User: What surface of the target, a DUF3830 family protein from Bacillales, does this 73-residue minibinder cover?

Target: MSNQIKLSFPHHQIEIWADLLTEKAPITCKAIWEILETPLQVSCKHAMYTGKELSIQLPQERCDTTPLHEVAPENQTCFPAVGDLLFTYMPPYAWNGIPAPIYDLGCFYGQDCRTFFPMGWVPGNRFAAIRQEDLEAFALMGAKAIQEGQQTIILQRA

Starting binder: SRVERDLRFQQENAKNFLQYAKVVFEKKGEDFSVEALLAVPDTPDDYNPDSPAFFKAQFVILLKFIEDLKARL

The predicted pose of the binder on its target:
Amino acid sequence: MSNQIKLSFPHHQIEIWADLLTEKAPITCKAIWEILETPLQVSCKHAMYTGKELSIQLPQERCDTTPLHEVAPENQTCFPAVGDLLFTYMPPYAWNGIPAPIYDLGCFYGQDCRTFFPMGWVPGNRFAAIRQEDLEAFALMGAKAIQEGQQTIILQRA
Amino acid sequence: SRVERDLRFQQENAKNFLQYAKVVFEKKGEDFSVEALLAVPDTPDDYNPDSPAFFKAQFVILLKFIEDLKARL
């Protein structure tokens, strides 16, 4: 079976699991697995353009030496389903003029999401899916991001 | 139409953004309004996602996006 990653929200004592889609997005999954050799504590923010998404910017220093900065399309979509995890790379200056590369991990907690941005449609590599039994807890964290601001998340191999 | 759905979608995103911005302002002890947000001074190289300048910049982009979608109707 495919490998799993764990998404933990320590301030709310919530842990959720996602299955890596290693057959459909092998390069993306391998790179994500490798950067998680040590657990990664970061913040996540509620998305501005895509709907019900918690967005994570993966640290540049973990990602620049991986295939992620030039990853080919793998299992791409602009219409993520509930529980989908999408990876998107944006080179410097490509997203709202920000002068740094963006390694975005989009975690979609609700229906009717779309990767429709001011610069156009930007598909993401769908590389993981949150387990069905964890979707309700994940949607709570989407609501918490709107209510409380950005949330601490820990990403790790499960 | 597709443009109408995209417009409604981004209008809902704007609503959620303003609620999120309200939370950030109130945590700093500041009253929130759209007028107060738009009055925040621009600052160079402000990529702190919790800063008022970042919220203003992103909100202006979102308003432009909505306006462009309305123009396609």

Reply: Mostly loops, around the target's Met48 and Tyr49 and from Arg114 to Pro118, plus a helical stretch around Ile146. The binder covers them with helices 1 and 3, helped by a loop. All structures and binding effects described here are computed predictions, not measurements.

User: Taking the start as the running best, does Q58H undermine what it does well?

Reply: No, it is predicted to keep pace. In helix 3, histidine rests on the target's Met48 as glutamine does and adds a hydrogen bond to Tyr49. That bond brings no evident advantage here, so Gln58 stays.

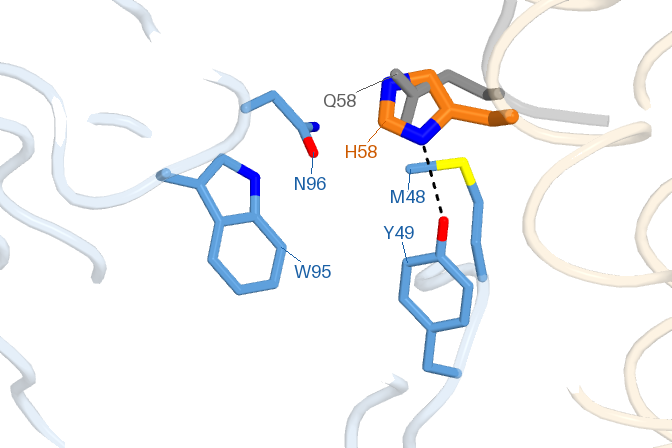
Q58H near target Met48, Tyr49 and Asn96, with the old side chain gray, the new one orange and target residues blue. These views use one predicted model apiece and draw its polar contacts as dashes; some don't hold up in repeat predictions, and the text doesn't count them.

User: What consequence does Q58V have for binding?

Reply: Essentially none is predicted. Valine also lies against the target's Met48, suggesting that a small nonpolar side chain can supply this contact. It is not kept.

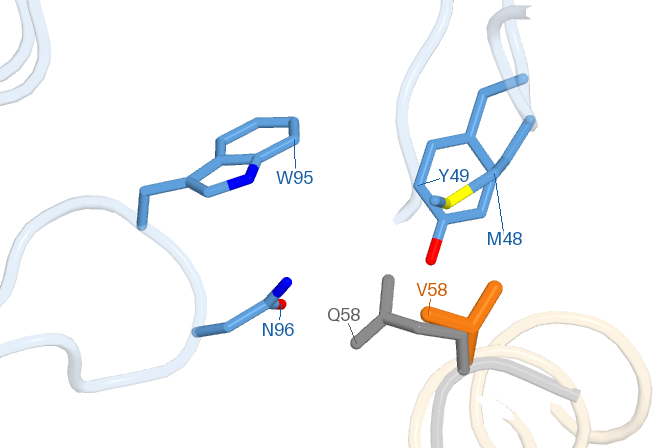
Q58V beside target Met48, Tyr49, Trp95 and Asn96.

User: What does R2E do to the strength of the complex?

Reply: Nothing notable, by prediction. Arg2 in helix 1 only grazes the target's Trp121, and glutamate finds no lasting partner, which probably explains why reversing the charge matters so little. Arg2 stays.

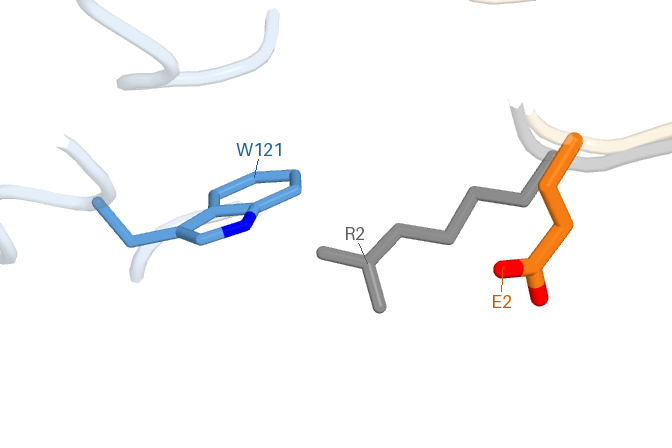
R2E near target Trp121.

User: Is the I61T mutant a poorer binder than the running best?

Reply: No, it is modelled as equivalent. Threonine is smaller and more polar than isoleucine, yet still meets the target's Pro118 from helix 3. The running best is unchanged.

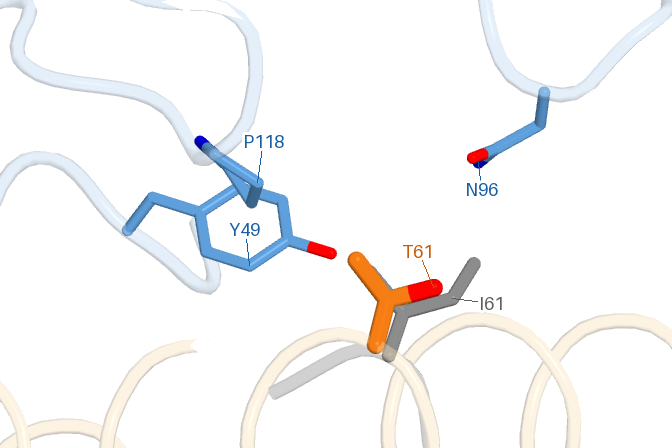
I61T with target Tyr49, Asn96 and Pro118.

User: Is D6V predicted to bind more strongly?

Reply: No, it appears comparable. Valine in helix 1 keeps the contact with the target's Phe116 but gives up aspartate's salt bridge to Arg114. Either that bridge contributes little or nonpolar packing compensates. Asp6 remains.

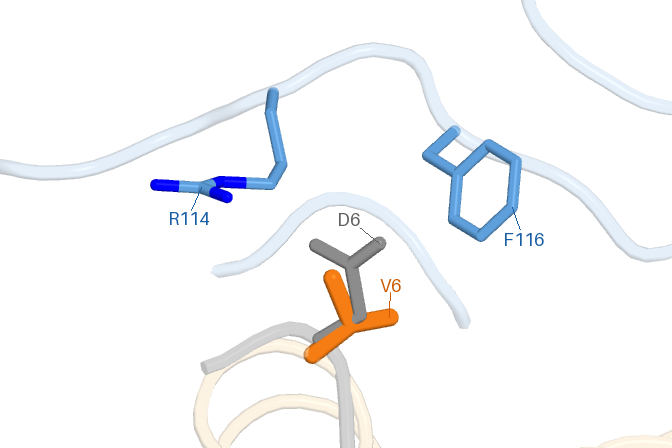
D6V beside target Arg114 and Phe116.

User: Summarise the binding consequence of L62R.

Reply: Greatly reduced predicted binding. Leu62 in helix 3 sits against the target's Tyr49, whereas the arginine mutant cannot be placed reliably on the target, so its contacts are unknown. A long, charged side chain plausibly fits badly where leucine provides nonpolar packing. Leu62 stays.

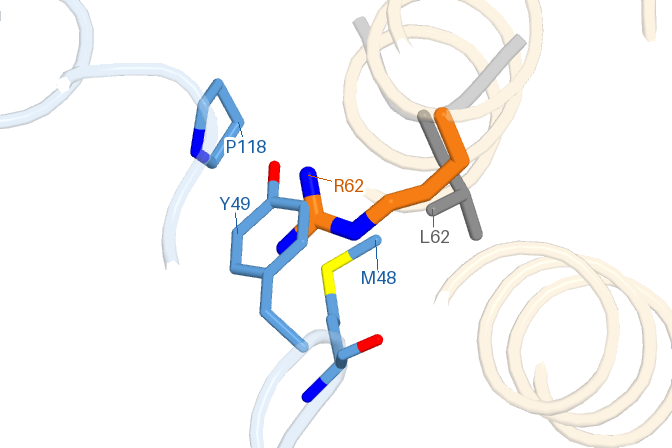
L62R, overlaid on the earlier design's pose, with target Met48, Tyr49 and Pro118.

User: Do R5Q and F59L together undermine the running best?

Reply: No, the mutant is expected to keep pace. Neither residue at position 5 in helix 1 steadily engages the target, and Leu59 in helix 3 loses only phenylalanine's faint touch on the target's Met48. Both positions seem peripheral, and neither replacement is kept.

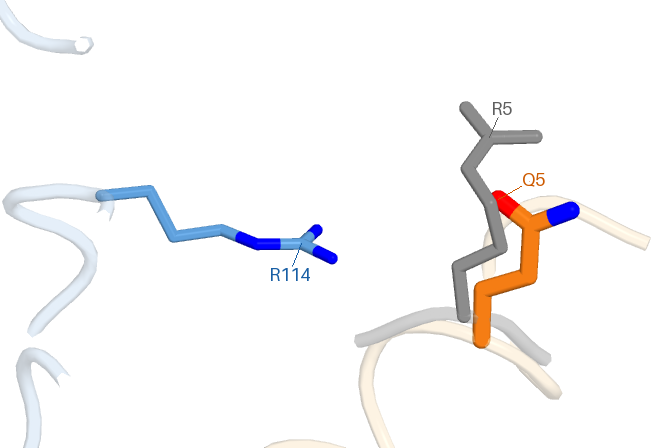
R5Q near target Arg114.

User: What consequence does F65M have?

Reply: Predicted binding becomes stronger. Phe65 in helix 3 contacts the target's Tyr49, Phe116, Phe117 and Pro118, while methionine retains only Tyr49 and Phe116. Elsewhere, the binder's Gln58 gains a backbone hydrogen bond with target Tyr49 as Gln10 loses one, and the binder's Asp6 leaves target Phe116. A flexible side chain may settle among these aromatic residues more comfortably than another rigid ring. F65M is carried forward.

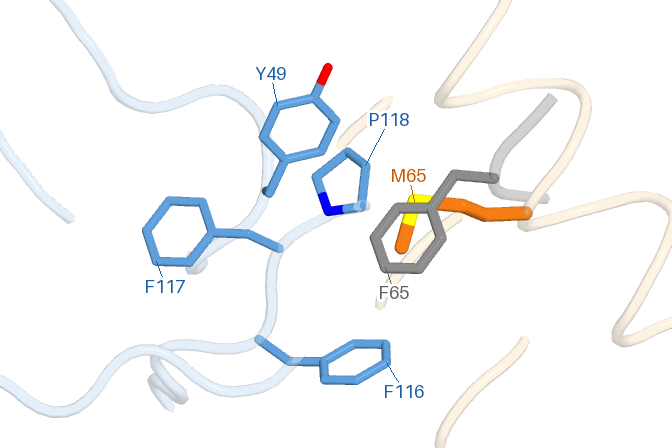
F65M among target Tyr49, Phe116, Phe117 and Pro118.

User: What does Y47L do to the strength of that complex?

Reply: Nothing notable is predicted. Tyr47, in the binder's loop, spans the target's Gly97, Ile98 and Pro99, and leucine reaches only Ile98. The ring's wider coverage seems dispensable, but the replacement is not adopted.

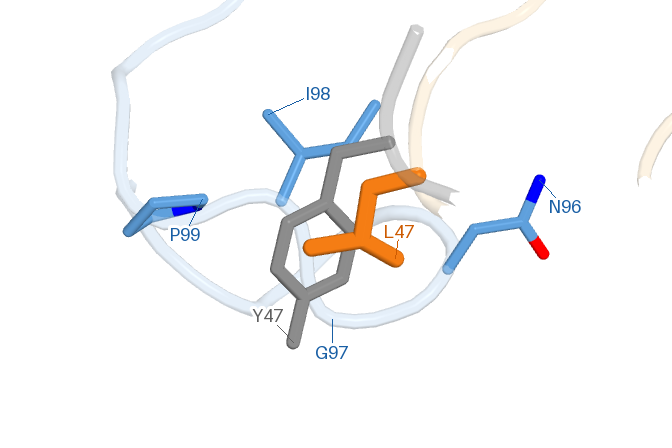
Y47L beside target Gly97, Ile98 and Pro99.

User: Is the N16M mutant a poorer binder than the running best?

Reply: Yes, it is predicted to be poorer. Asn16 in helix 1 lies against the target's Ile146. The longer methionine goes to the target's His46 and Gly51 instead, and the binder's Tyr20 loses target Gln150. The new contacts apparently fail to make up for the old, so Asn16 stays.

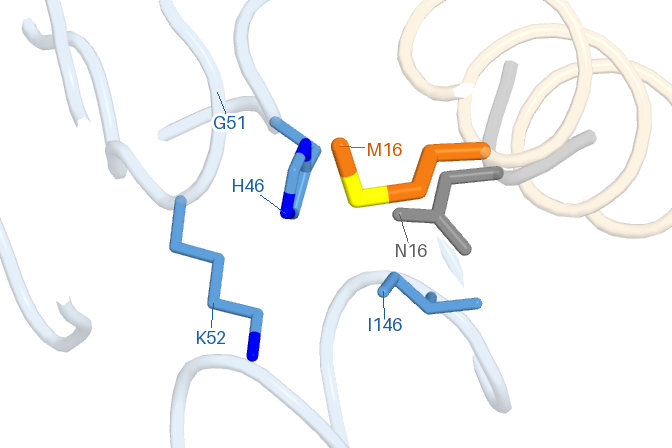
N16M with target His46, Gly51 and Ile146.

User: Is Y20Q predicted to bind more strongly?

Reply: Yes, it appears to. Tyr20 in helix 1 touches the target's Lys45, Ala145, Gly149 and Gln150, while glutamine shifts to His46 and Ile146. Some other contacts disappear, including the hydrogen bond from the binder's Lys27 to the backbone of target Glu148. The slimmer polar side chain may fit this spot well enough to outweigh those losses. Y20Q joins the running best.

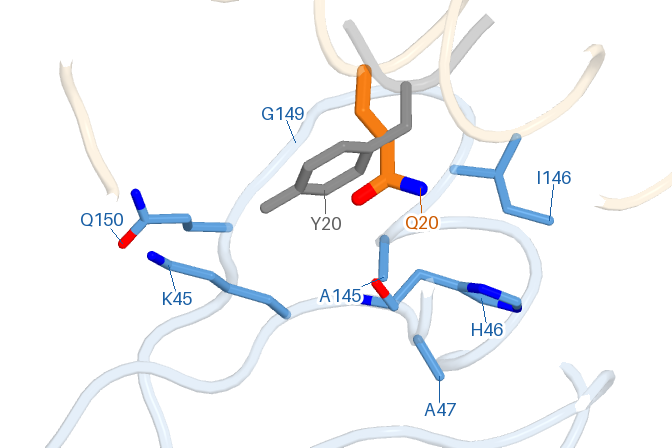
Y20Q among target Lys45, His46, Ala145, Ile146, Gly149 and Gln150.

User: Summarise what I61Y means for binding.

Reply: Predicted binding is essentially unaltered. Both isoleucine and tyrosine meet the target's Tyr49 and Pro118. Taken with the threonine mutant, this suggests that position 61 tolerates a range of sizes. Ile61 is retained.

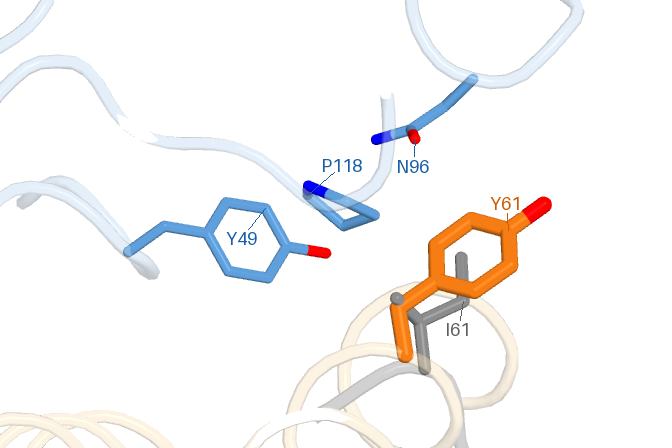
I61Y beside target Tyr49, Asn96 and Pro118.

User: Does Q10L combined with F54Q undermine the running best?

Reply: Yes, it undermines predicted binding. Leucine in helix 1 loses Gln10's light touch on the target's Tyr49, while position 54 in helix 3 skims target Asn96 before and after. The binder's Gln58 also trades its hydrogen bond to Tyr49 for one involving backbone. These small shifts do not clearly explain the decline or single out either replacement. Both are dropped.

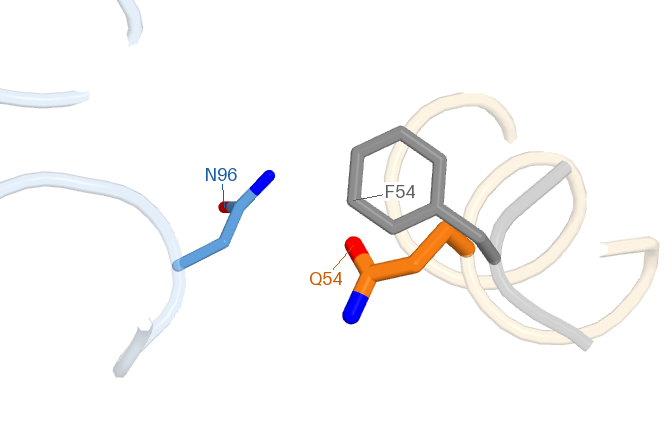
F54Q near target Asn96.

User: What consequence do N16W and Q19L have together?

Reply: Predicted binding becomes far weaker. Asn16 and Gln19 in helix 1 both rest on the target's Ile146. Tryptophan keeps that contact, leucine scarcely reaches it, and the binder's Asp50 loses a salt bridge to target Lys45. Bulk at position 16 may be unwelcome, as the methionine mutant also suggests, but Q19L could share the responsibility. Neither is kept.

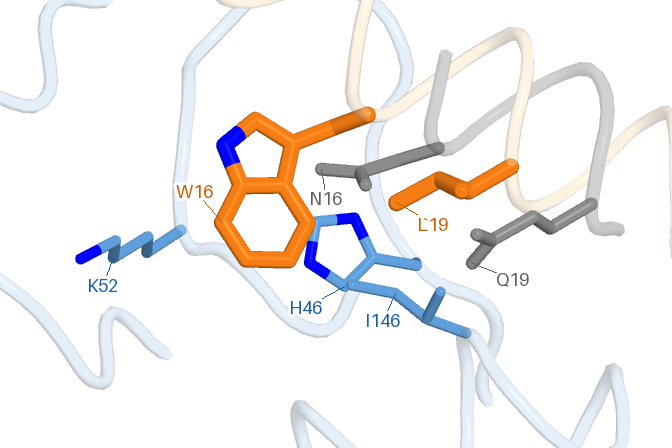
N16W and Q19L with target His46, Lys52 and Ile146.

User: What does Q58H do to the complex now that Met65 and Gln20 are present?

Reply: It is predicted to strengthen it, and is carried forward. Histidine preserves glutamine's contact with the target's Met48 and its hydrogen bond to Tyr49, but not its bond to Asn96. The salt bridge from the binder's Asp50 to target Lys45 also goes, so the contacts alone do not explain the gain. Since the same replacement is neutral in the starting binder, its value seems to depend on the surrounding sequence.

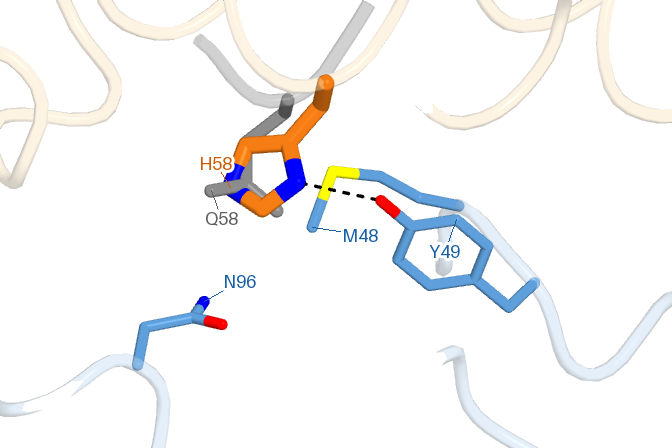
Q58H beside target Met48, Tyr49 and Asn96.

User: Does F54Q alone make a poorer binder?

Reply: No, an equivalent one by prediction. Glutamine gives up phenylalanine's contact with the target's Met48, and the binder's Asp50 loses its hydrogen bond to target Gln150, at no clear cost. This points toward Q10L as the liability in the earlier pair, although the background differs. Phe54 stays.

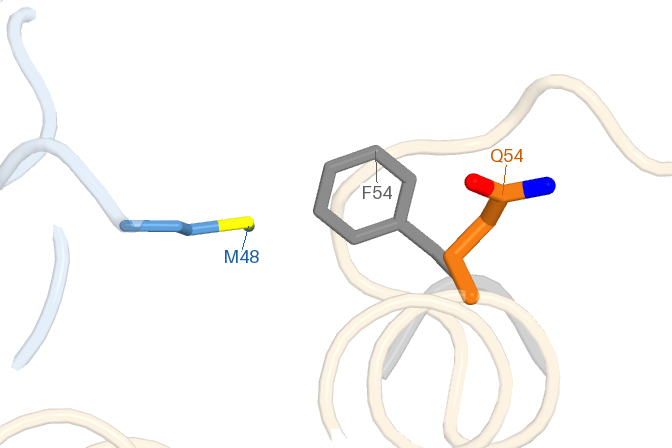
F54Q near target Met48.

User: Is the mutant with Q10Y and F17L predicted to bind more strongly?

Reply: Yes, it appears to. In helix 1, Tyr10 brushes the target's Phe116 as well as Tyr49 and Arg114, which glutamine already skims, and Leu17 keeps phenylalanine's contact with target Met48. Packing against Tyr49 is gained by the binder's His58 and lost by Asn13. The fit around that target loop may improve, but neither replacement can be credited alone. Both enter the running best.

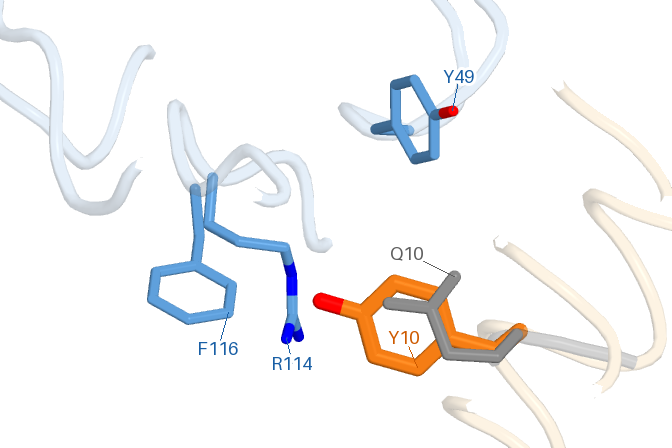
Q10Y with target Tyr49, Arg114 and Phe116.

User: Summarise the binding consequence of Q20T.

Reply: Computed binding is about the same. Threonine exchanges glutamine's packing against the target's Ile146 for a hydrogen bond to its backbone, and the binder's Lys27 regains its bond to the backbone of target Glu148. Either polar residue seems to serve, and Gln20 stays.

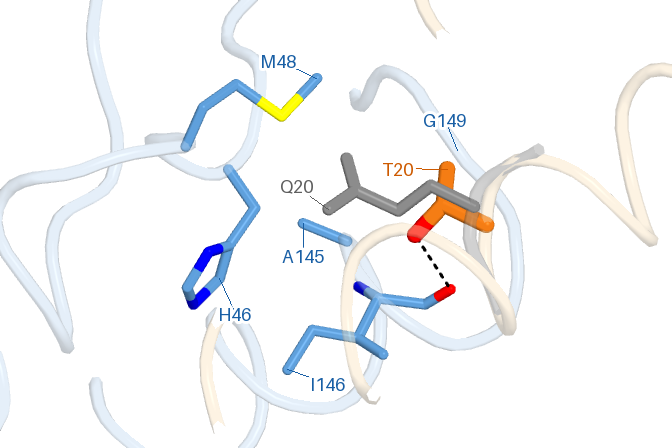
Q20T near target His46, Ala145 and Ile146.

User: Do F9V and Q19E undermine what the running best does well?

Reply: Yes, they are predicted to. Phe9 in helix 1 covers the target's Thr50, Gly51 and Arg114, whereas valine reaches only Arg114. Glu19 still meets target Ile146 but places a charge beside that nonpolar residue. Lost coverage, added charge or both could be responsible, and the pair is set aside.

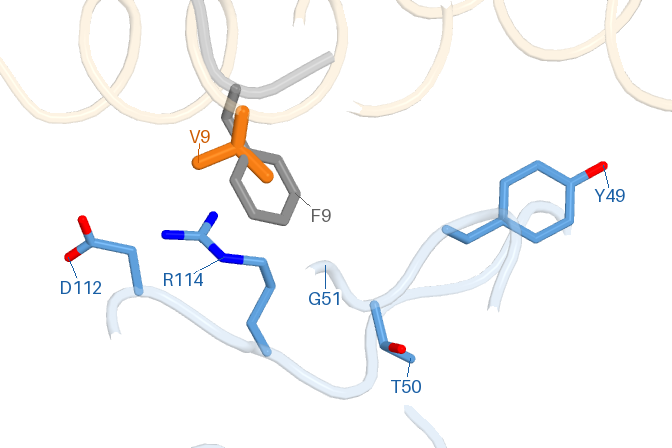
F9V beside target Thr50, Gly51 and Arg114.

User: Which design is best overall?

Reply: The one carrying Q10Y, F17L, Y20Q, Q58H and F65M. It is predicted to bind far better than the start, with a confidently modelled interface.

Final binder: SRVERDLRFYQENAKNLLQQAKVVFEKKGEDFSVEALLAVPDTPDDYNPDSPAFFKAHFVILLKMIEDLKARL

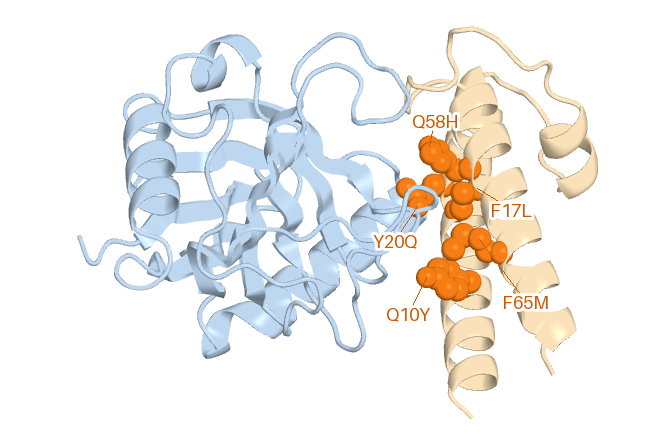
The whole final complex, with the target pale blue, the binder pale orange and side chains that differ from the start as orange spheres.

User: What does this target want from a binder?

Reply: The predictions favor uncharged packing around the target's Met48 and Tyr49. In binder helix 3, that means leucine at 62, methionine over phenylalanine at 65 and, in the improved background, a hydrogen-bonding histidine at 58. In helix 1, they favor Tyr10 and Leu17 as a pair, alongside the broad ring of Phe9. The binder's Asn13 bonds to the backbone of target Tyr49, though no mutant tests it.

Around the target's Ile146, they favor neutral polar side chains on the binder: Asn16, Gln19 and glutamine or threonine at 20. Binder positions 2, 5, 6, 47, 54, 59 and 61 tolerate the replacements tried.

They argue against arginine at 62 and methionine at 16, and against the pairs N16W with Q19L, F9V with Q19E, and Q10L with F54Q. Additional contacts are an unreliable guide here, since several of the favored replacements give some up.